# Editing a nanobody against a TnsA domain protein

The target is a TnsA endonuclease N-terminal domain-containing protein from Vibrionaceae.

Target sequence: MYVRNLRKPSANKNVYKFVSAKNGCTIMCESSLEYDCCYHLEYSDDVVSYCSQPKGYKYTFNGVSHSYTPDFYVVYRDGSTGFIEVKPLKMTFEPGFKEIFRCMQAEAHNLNTQLILVTDRQIRNGIYLENLKLVNRYSGCIENTCLVEKVWFMLNQYVSVCVKQLSQALNISVGDVLATVFRLVSLGRAKTKLDMKIDESTLISVA

Starting nanobody, numbered sequentially: QVQLVESGGGLVQPGRSLRLSCAASGYPLFLFAMAWYRQAPGKQRELVASISSGGSSDYADSVKGRFTISRDNGKNTVYLQMNSLKPEDTAVYYCNVRNSDYWGQGTQVTVSS

Co-folded model of the target and the binder:
């Protein structure tokens, strides 16, 4: 009937911690799906900052006022903002959900922002999320600064170059090239297709 | 994989309108800036309009005032409303995730009397 308070403190707290370079802090998440969403927020060029468990707002449904806390608050590069609700897709089919969510969205609009529903279909999108996790794994690596600059210099000499060509030209293993490429992608200095398996044939270019 | 599917193209008379749609699947495109490009026969692909994640839009001079880009983040869809169409607007229109190699396959728009 009514959508539950979407912010739900529970006796069974699962706390997932995402260390965010973008925000300079650790983002505390209440579910693994929210945690996985952080990878998308962290590596989106249009997202300047985000936080979890933002200050919520009240909305009216059938004449009754309800409190609501979204899962994330996001600041975009153009200065606009938005709230995100993260929910498994199957839960959005519960009776009454869409009616109540529209009321929540209408109130976000009245506050000069937006509310966006994001589901596991968008977050757990296979190889793309896996590649973001690899990018994140190498984001804190400070080793081999010289190799990072050598690879980056080579990327500047060509429109694009595959991992195998980099390995051969620099006489280093494919594994070391891949680690370096992921580091460069995490820094925003290189780009590649993240929706495909990344291997020795993958094309890399300057961002 | 990311898939971008354009629709809404067709043959129309000058002065009429069309609305193009670009439906995305595979991840949350609302976190990315999106664009429409077009390519007329024998010409280079050109930027028509772009829209940021937050809804801020920009247009090529040749379409400013006639075309409107918009997005429905809940539907993972970007639109191009094309009003007052001219024969010069005849092209294949492509949806693109800005600063990426993610492109749709295109939809044909033909404006002729």
């Amino acid at each position: 009937m009514y959508v539950r308070n979407l912010r739900k403190p529970s006796a069974n707290k699962n706390v997932y911690k995402f260390v965010s370079a973008k925000n300079g802090c650790t983002i505390m998440c209440e579910s693994s799906l929210e945690y996985d969403c952080c990878y998308h927020l962290e590596y989106s060029d249009d997202v300047v900052s985000y936080c979890s468990q933002p200050k919520g707002y009240k909305y009216t449904f059938n004449g009754v006022s309800h409190s609501y806390t979204p899962d994330f608050y996001v600041v975009y590069r153009d200065g606009s903002t938005g709230f995100i609700e993260v929910k498994p897709l199957k839960m959005t089919f519960e009776p009454g959900f869409k009616e109540i969510f529209r009321c929540m969205q209408a109130e976000a609009h009245n506050l000069n922002t937006q509310l966006i529903l994001v589901t596991d279909r968008q977050i757990r999108n296979g190889i793309y999320l896996e590649n973001l996790k690899l990018v994140n794994r190498y984001s804190g690596c400070i080793e081999n600064t010289c190799l990072v600059e050598k690879v980056w210099f080579m990327l500047n000499q060509y429109v694009s170059v595959c991992v195998k060509q980099l390995s051969q030209a620099l006489n280093i293993s494919v594994g070391d090239v891949l680690a370096t490429v992921f580091r460069l992608v995490s820094l925003g200095r290189a780009k590649t297709k993240l929706d495909m398996k990344i291997d020795e044939s993958t094309l890399i270019s300057v961002a | 994989q990311v898939q971008l599917v354009e629709s809404g193209g067709g043959l129309v008379q000058p002065g009429r309108s069309l609305r193009l749609s670009c439906a995305a699947s595979g991840y949350p495109l609302f976190l990315f800036a999106m664009a429409w490009y077009r390519q007329a026969p024998g010409k280079q692909r050109e930027l028509v309009a772009s829209i940021s994640s937050g809804g801020s839009s920009d247009y090529a001079d040749s379409v400013k005032g006639r075309f409107t880009i918009s997005r429905d983040n809940g539907k993972n869809t970007v639109y191009l409303q094309m009003n007052s169409l001219k024969p010069e607007d005849t092209a294949v229109y492509y949806c693109n995730v800005r600063n990426s190699d993610y492109w749709g396959q295109g939809t044909q728009v033909t404006v002729s009397s």

All structures and binding outcomes here are predictions, with no measurements behind them.

## D58N

Problem: The binder's D58, in CDR2, has no lasting target contact. Could you check whether D58N gives the target a stronger predicted partner than the starting design?

Solution: No, an equivalent one. N58 also makes no lasting contact, which probably explains why the charge matters little. The starting design remains the incumbent, the best so far.

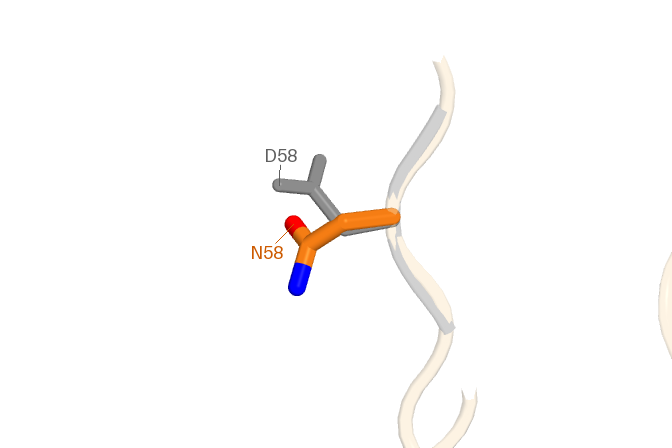
D58N, with the old binder laid onto the new pose: old side chain gray, new orange, and no target residue (otherwise blue) close enough to draw. Only one of the repeated predictions is pictured each time, with dashes for its possible hydrogen bonds; only those that persist from model to model count as bonds in the text.

## F30L and S56R

Problem: F30 in CDR1 rests against target I84 and V118, while S56 in CDR2 grazes target D78. Would F30L with S56R make predicted binding worse or better?

Solution: Worse. No reliable pose emerges. Leucine may fill the hydrophobic patch less fully than phenylalanine, though arginine could share the blame.

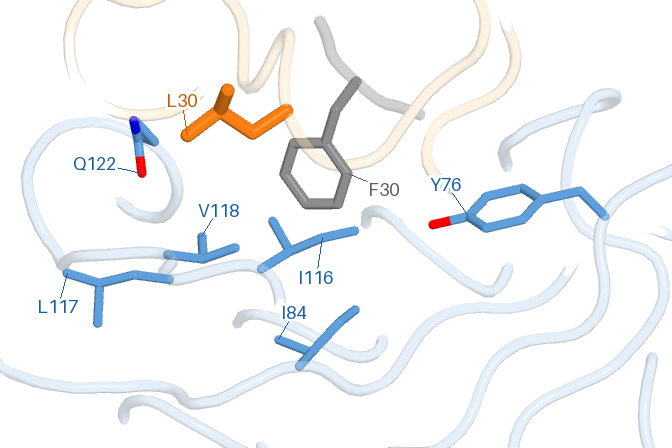
F30L with target I84, I116 and V118.

## F30Q and S53T

Problem: F30 covers target I84 and V118. S53 in CDR2 hydrogen-bonds to target D46 and touches target Y76. Do F30Q and S53T help or harm predicted binding?

Solution: They harm it. The binder's placement becomes uncertain, plausibly because polar glutamine suits a greasy patch poorly, but neither edit is tested alone.

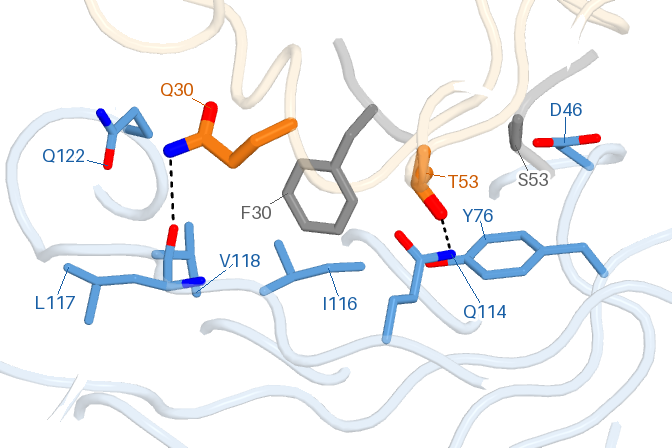
F30Q and S53T with target D46, Y76, I116 and V118.

## A33G and S53P

Problem: A33 in CDR1 makes a backbone hydrogen bond to target D46, which S53 also bonds to. Judge the A33G, S53P variant: does predicted binding drop?

Solution: No, it climbs, and both edits carry forward. G33 keeps the backbone bond. P53 loses serine's bond but still lies against target D46 and Y76, and binder F30 gains a backbone bond to target Y76. Proline may steady CDR2 while glycine lets CDR1 adjust.

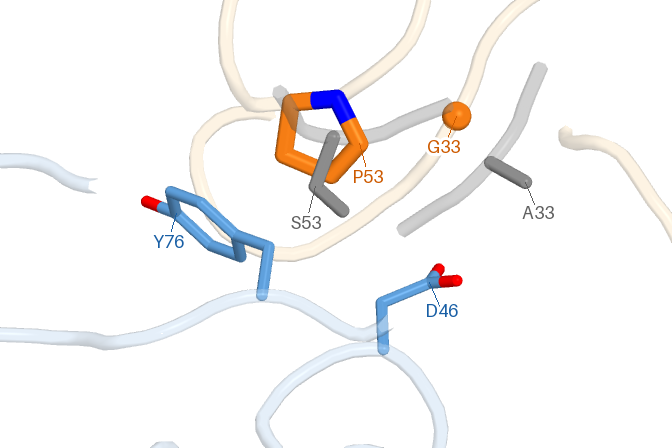
S53P and A33G with target D46 and Y76.

## L31F, S56H and Y102N

Problem: L31 in CDR1 contacts target H40 and S44, and S56 skims target D78. Y102 in CDR3 lies against target K193 and D195, hydrogen-bonding to the latter. Evaluate these edits: better predicted binder, worse, or equivalent?

Solution: A far worse binder, with no dependable pose. Phenylalanine may crowd the target helix around H40, while asparagine gives up tyrosine's broad surface.

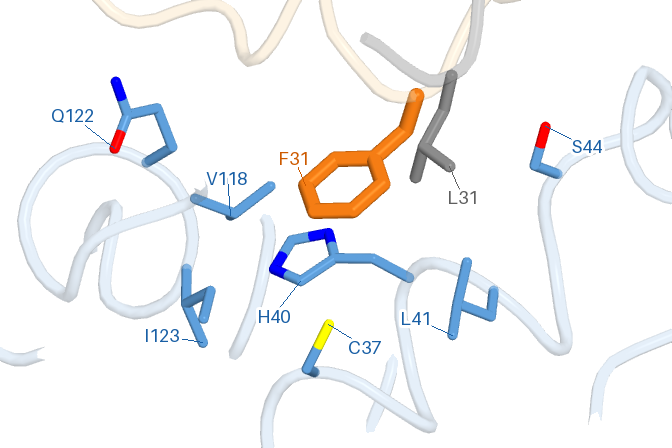
L31F with target C37, H40, L41 and S44.

## L31I, N99G and Y102L

Problem: L31 touches target H40 and S44, Y102 touches target K193 and D195, and N99 in CDR3 has no regular partner. Is this variant expected to bind more weakly than the incumbent, or more strongly?

Solution: Probably neither, so the incumbent stays. I31 keeps leucine's contacts and adds target V47, while G99 and L102 make no lasting contact. Binder P28 reaches target Q122, and binder D101 forms a salt bridge with target K193. These gains may offset losing tyrosine.

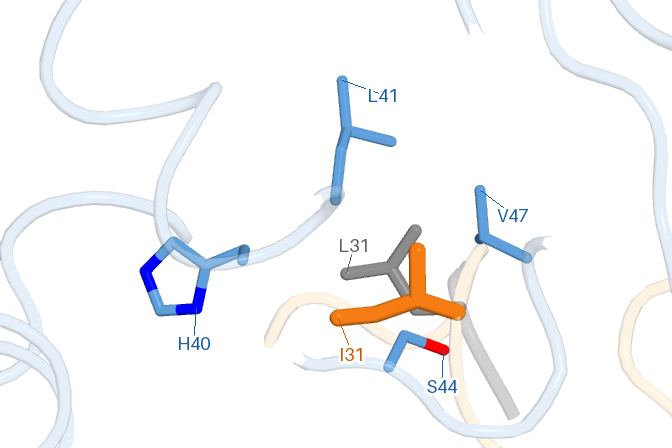
L31I with target H40, S44 and V47.

## F32R, S52R and P53N

Problem: F32 in CDR1 brushes target S44, D46 and Y128. In CDR2, S52 hydrogen-bonds to target D78, and P53 meets target D46 and Y76. Do these edits give the target a stronger predicted partner than the incumbent?

Solution: No, a weaker one. R32 forms a salt bridge with target D46, and N53 and G54 gain backbone bonds to target Q114 and S80, respectively. However, R52 only touches target D78, and both N53 and G33 lose their interactions with target D46. The losses may outweigh the gains.

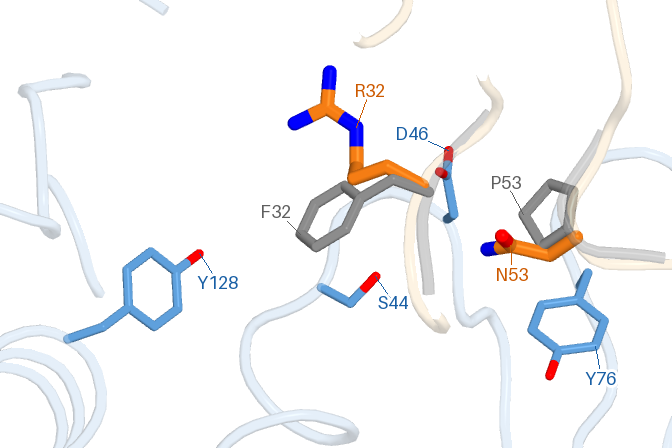
P53N and F32R with target S44, D46 and Y76.

## Y102E

Problem: Y102 rests on target K193 and D195 and hydrogen-bonds to the aspartate. Plainly, does Y102E help or harm predicted binding?

Solution: It harms it. E102 forms a salt bridge with target K193 but loses target D195, and binder F30 loses its backbone bond to target Y76. An exposed charge pair probably cannot repay the lost packing, especially beside a repelling aspartate.

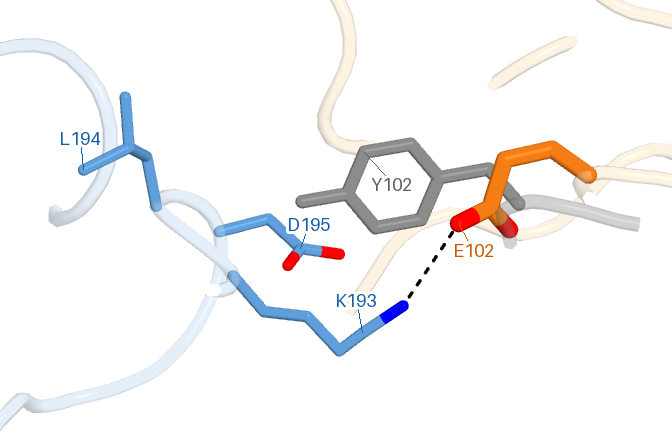
Y102E with target K193, L194 and D195.

## P53L and S56G

Problem: P53 sits against target D46 and Y76, and S56 just reaches target D78. Judge this variant: does predicted binding drop?

Solution: No, it holds steady, and the incumbent stays. L53 keeps proline's partners and adds a backbone bond to target Q114, while G56 has no lasting contact. Binder F30 and N76 pick up target C37 and Q122, respectively, but binder F30, L31 and G33 lose backbone bonds. The changes seem to cancel.

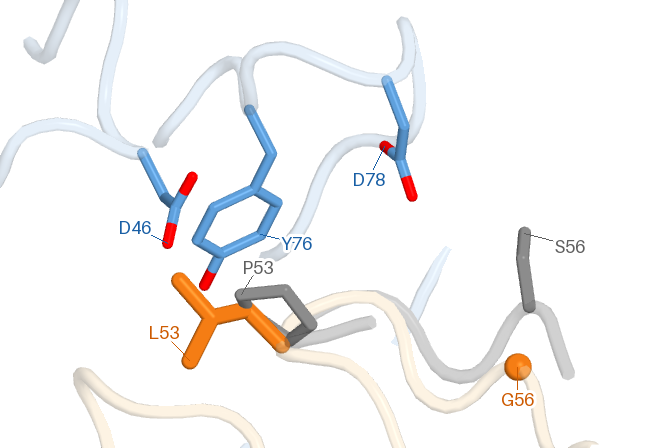
P53L and S56G with target D46, Y76 and D78.

## F32K

Problem: F32 makes only glancing contact with target S44, D46 and Y128. Evaluate F32K: better predicted binder, worse, or equivalent?

Solution: A better binder, and the new incumbent. K32 forms a salt bridge with target D45, and binder P28 gains target Q122, although G33 loses its bond to target D46. A positive charge likely suits this acidic loop better than an underused ring. Arginine's earlier setback here may reflect its companion edits.

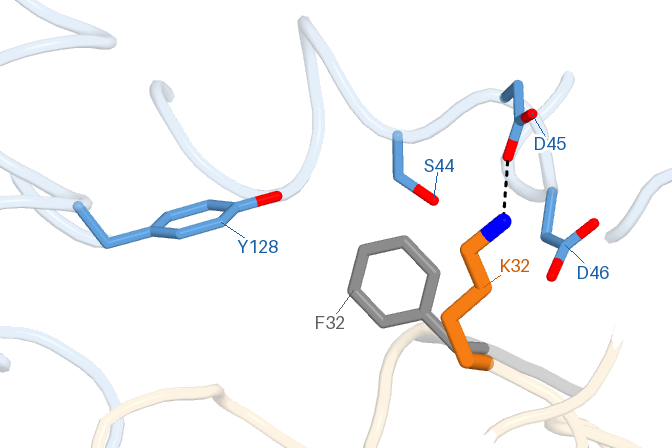
F32K with target S44, D45 and D46.

## L29I, L31P and S100T

Problem: L31 touches target H40, L41 and S44, with a backbone bond to the serine. L29 in CDR1 and S100 in CDR3 lack regular partners. Would this variant's predicted binding be weaker than the incumbent's, or stronger?

Solution: Much stronger, most likely, and all three edits carry forward. P31 keeps target H40 and the bond to target S44, and G33 regains its bond to target D46. I29 and T100 still lack partners. Contacts alone hardly explain so large a gain. Proline may preshape CDR1, but its effect is not isolated.

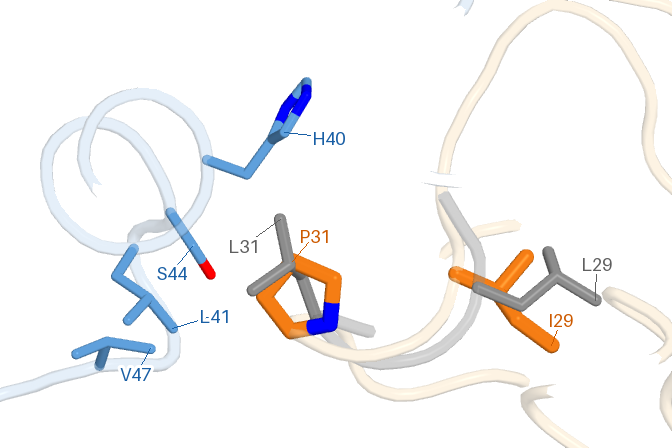
L31P and L29I with target H40, L41 and S44.

## F30Y, P53F and Y102P

Problem: F30 now nestles among target C37, H40, I84, I116 and V118. P53 contacts target D46, Y76 and Q114, and Y102 bonds to target D195. Do these edits give the target a stronger predicted partner?

Solution: No, a far weaker one, without a trustworthy pose. Possible causes include a buried hydroxyl at 30, crowding at 53 and a distorted backbone at 102.

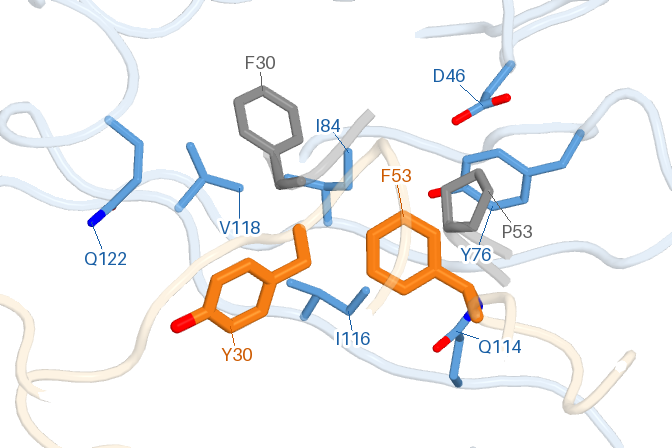
F30Y and P53F with target D46, Y76, I84 and V118.

## P28L and Y102R

Problem: P28 in CDR1 lies against target H40, Q122 and Y128, while Y102 bonds to target D195. Would P28L with Y102R make predicted binding worse or better?

Solution: Far worse. The new contacts cannot be placed reliably. Losing proline may loosen CDR1, and any attraction between arginine and target D195 appears insufficient to compensate.

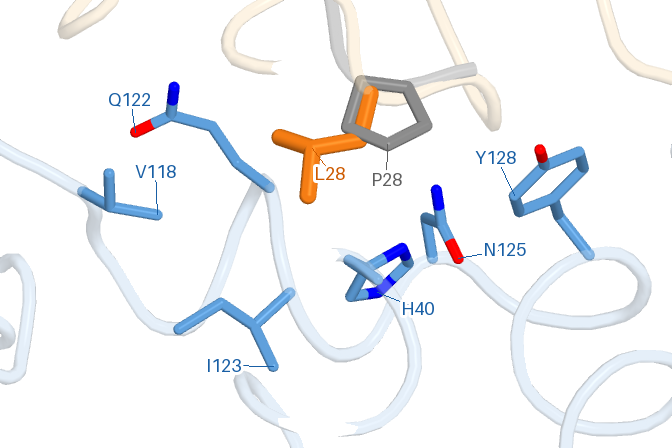
P28L with target H40, Q122 and Y128.

## P28H, F30I and P53G

Problem: P28 and F30 both touch target H40, with F30 also filling the hydrophobic patch. P53 meets target D46 and Y76. Do these edits help or harm predicted binding?

Solution: They harm it greatly, leaving no convincing pose. Removing both prolines may slacken the loops, and branched isoleucine may fit poorly where a flat ring sat.

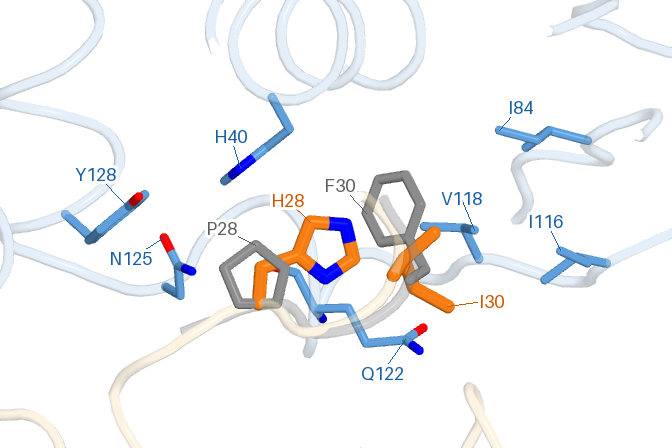
F30I and P28H with target H40, I84, V118 and Y128.

## P28F, P53I and G54R

Problem: P28 contacts target H40, Q122 and Y128, and P53 contacts target D46, Y76 and Q114. G54 in CDR2 skims target Y76, S80, T81 and Q114. Judge this variant: does predicted binding drop?

Solution: Yes, it drops sharply, and the pose is uncertain. Every edit adds bulk near the target, so crowding is plausible, as is altered loop shape.

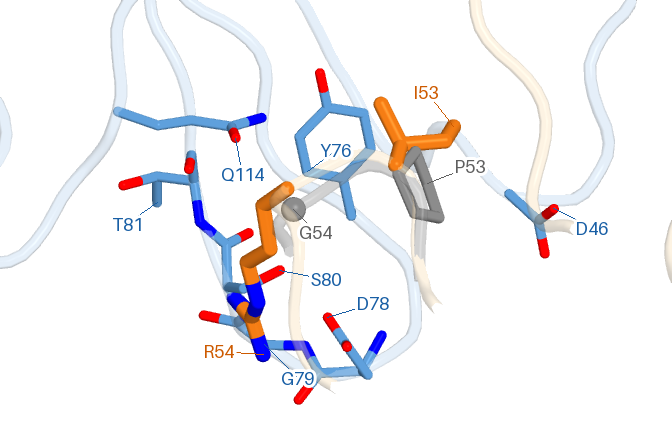
P53I and G54R, laid onto the earlier design's pose, with target D46, Y76, S80 and Q114.

## G26Y, F30T and Y102I

Problem: G26 in CDR1 grazes target N125 and Y128, F30 occupies the hydrophobic patch, and Y102 bonds to target D195. Evaluate these edits: better predicted binder, worse, or equivalent?

Solution: A far worse binder, with no reliable placement. Threonine is probably too small and polar for the patch, though the other edits may contribute.

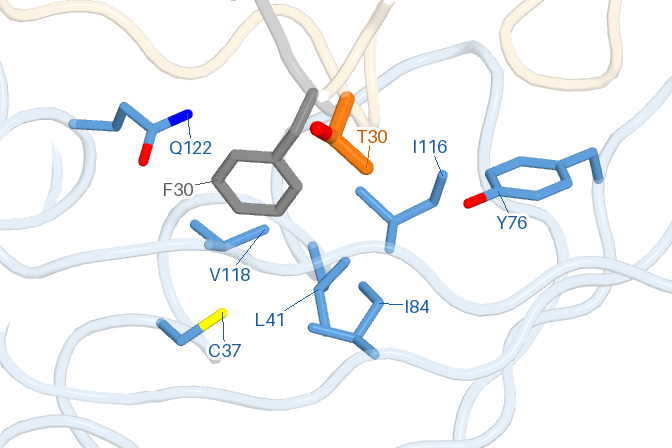
F30T with target C37, I84, I116 and V118.

## What this target wants from a binder

The best design carries L29I, L31P, F32K, A33G, S53P and S100T, and is predicted to bind far better than the start.

Final sequence: QVQLVESGGGLVQPGRSLRLSCAASGYPIFPKGMAWYRQAPGKQRELVASISPGGSSDYADSVKGRFTISRDNGKNTVYLQMNSLKPEDTAVYYCNVRNTDYWGQGTQVTVSS

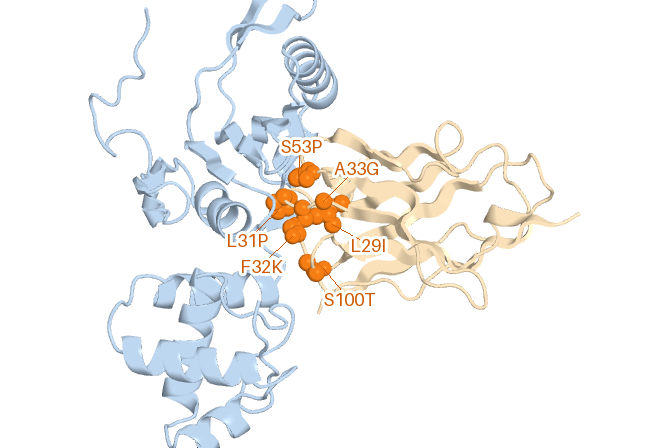
The final complex, target pale blue and binder pale orange, with side chains that differ from the start as orange spheres.

The predictions favor an interface led by CDR1. Binder F30 supplies a nonpolar ring for the patch around target I84, I116 and V118. Compact prolines at 28 and 31 rest against target H40, and binder Y27 meets target Y128. Lysine at 32, the only improvement isolated as a single edit, pairs with target D45 and D46 in the final model, while G33 bonds to the latter through its backbone.

In CDR2, the predictions favor serine at 52 to hydrogen-bond with target D78, and proline at 53 against target D46 and Y76, with leucine tolerated alongside S56G. Binder Y102 and framework residues Q1 and V2 hold target D195.

The predictions argue against glutamate at 102, despite its salt bridge. They also discourage replacing binder F30 or P28, or putting phenylalanine at 31 or 53, although those warnings rest on variants with several edits at once.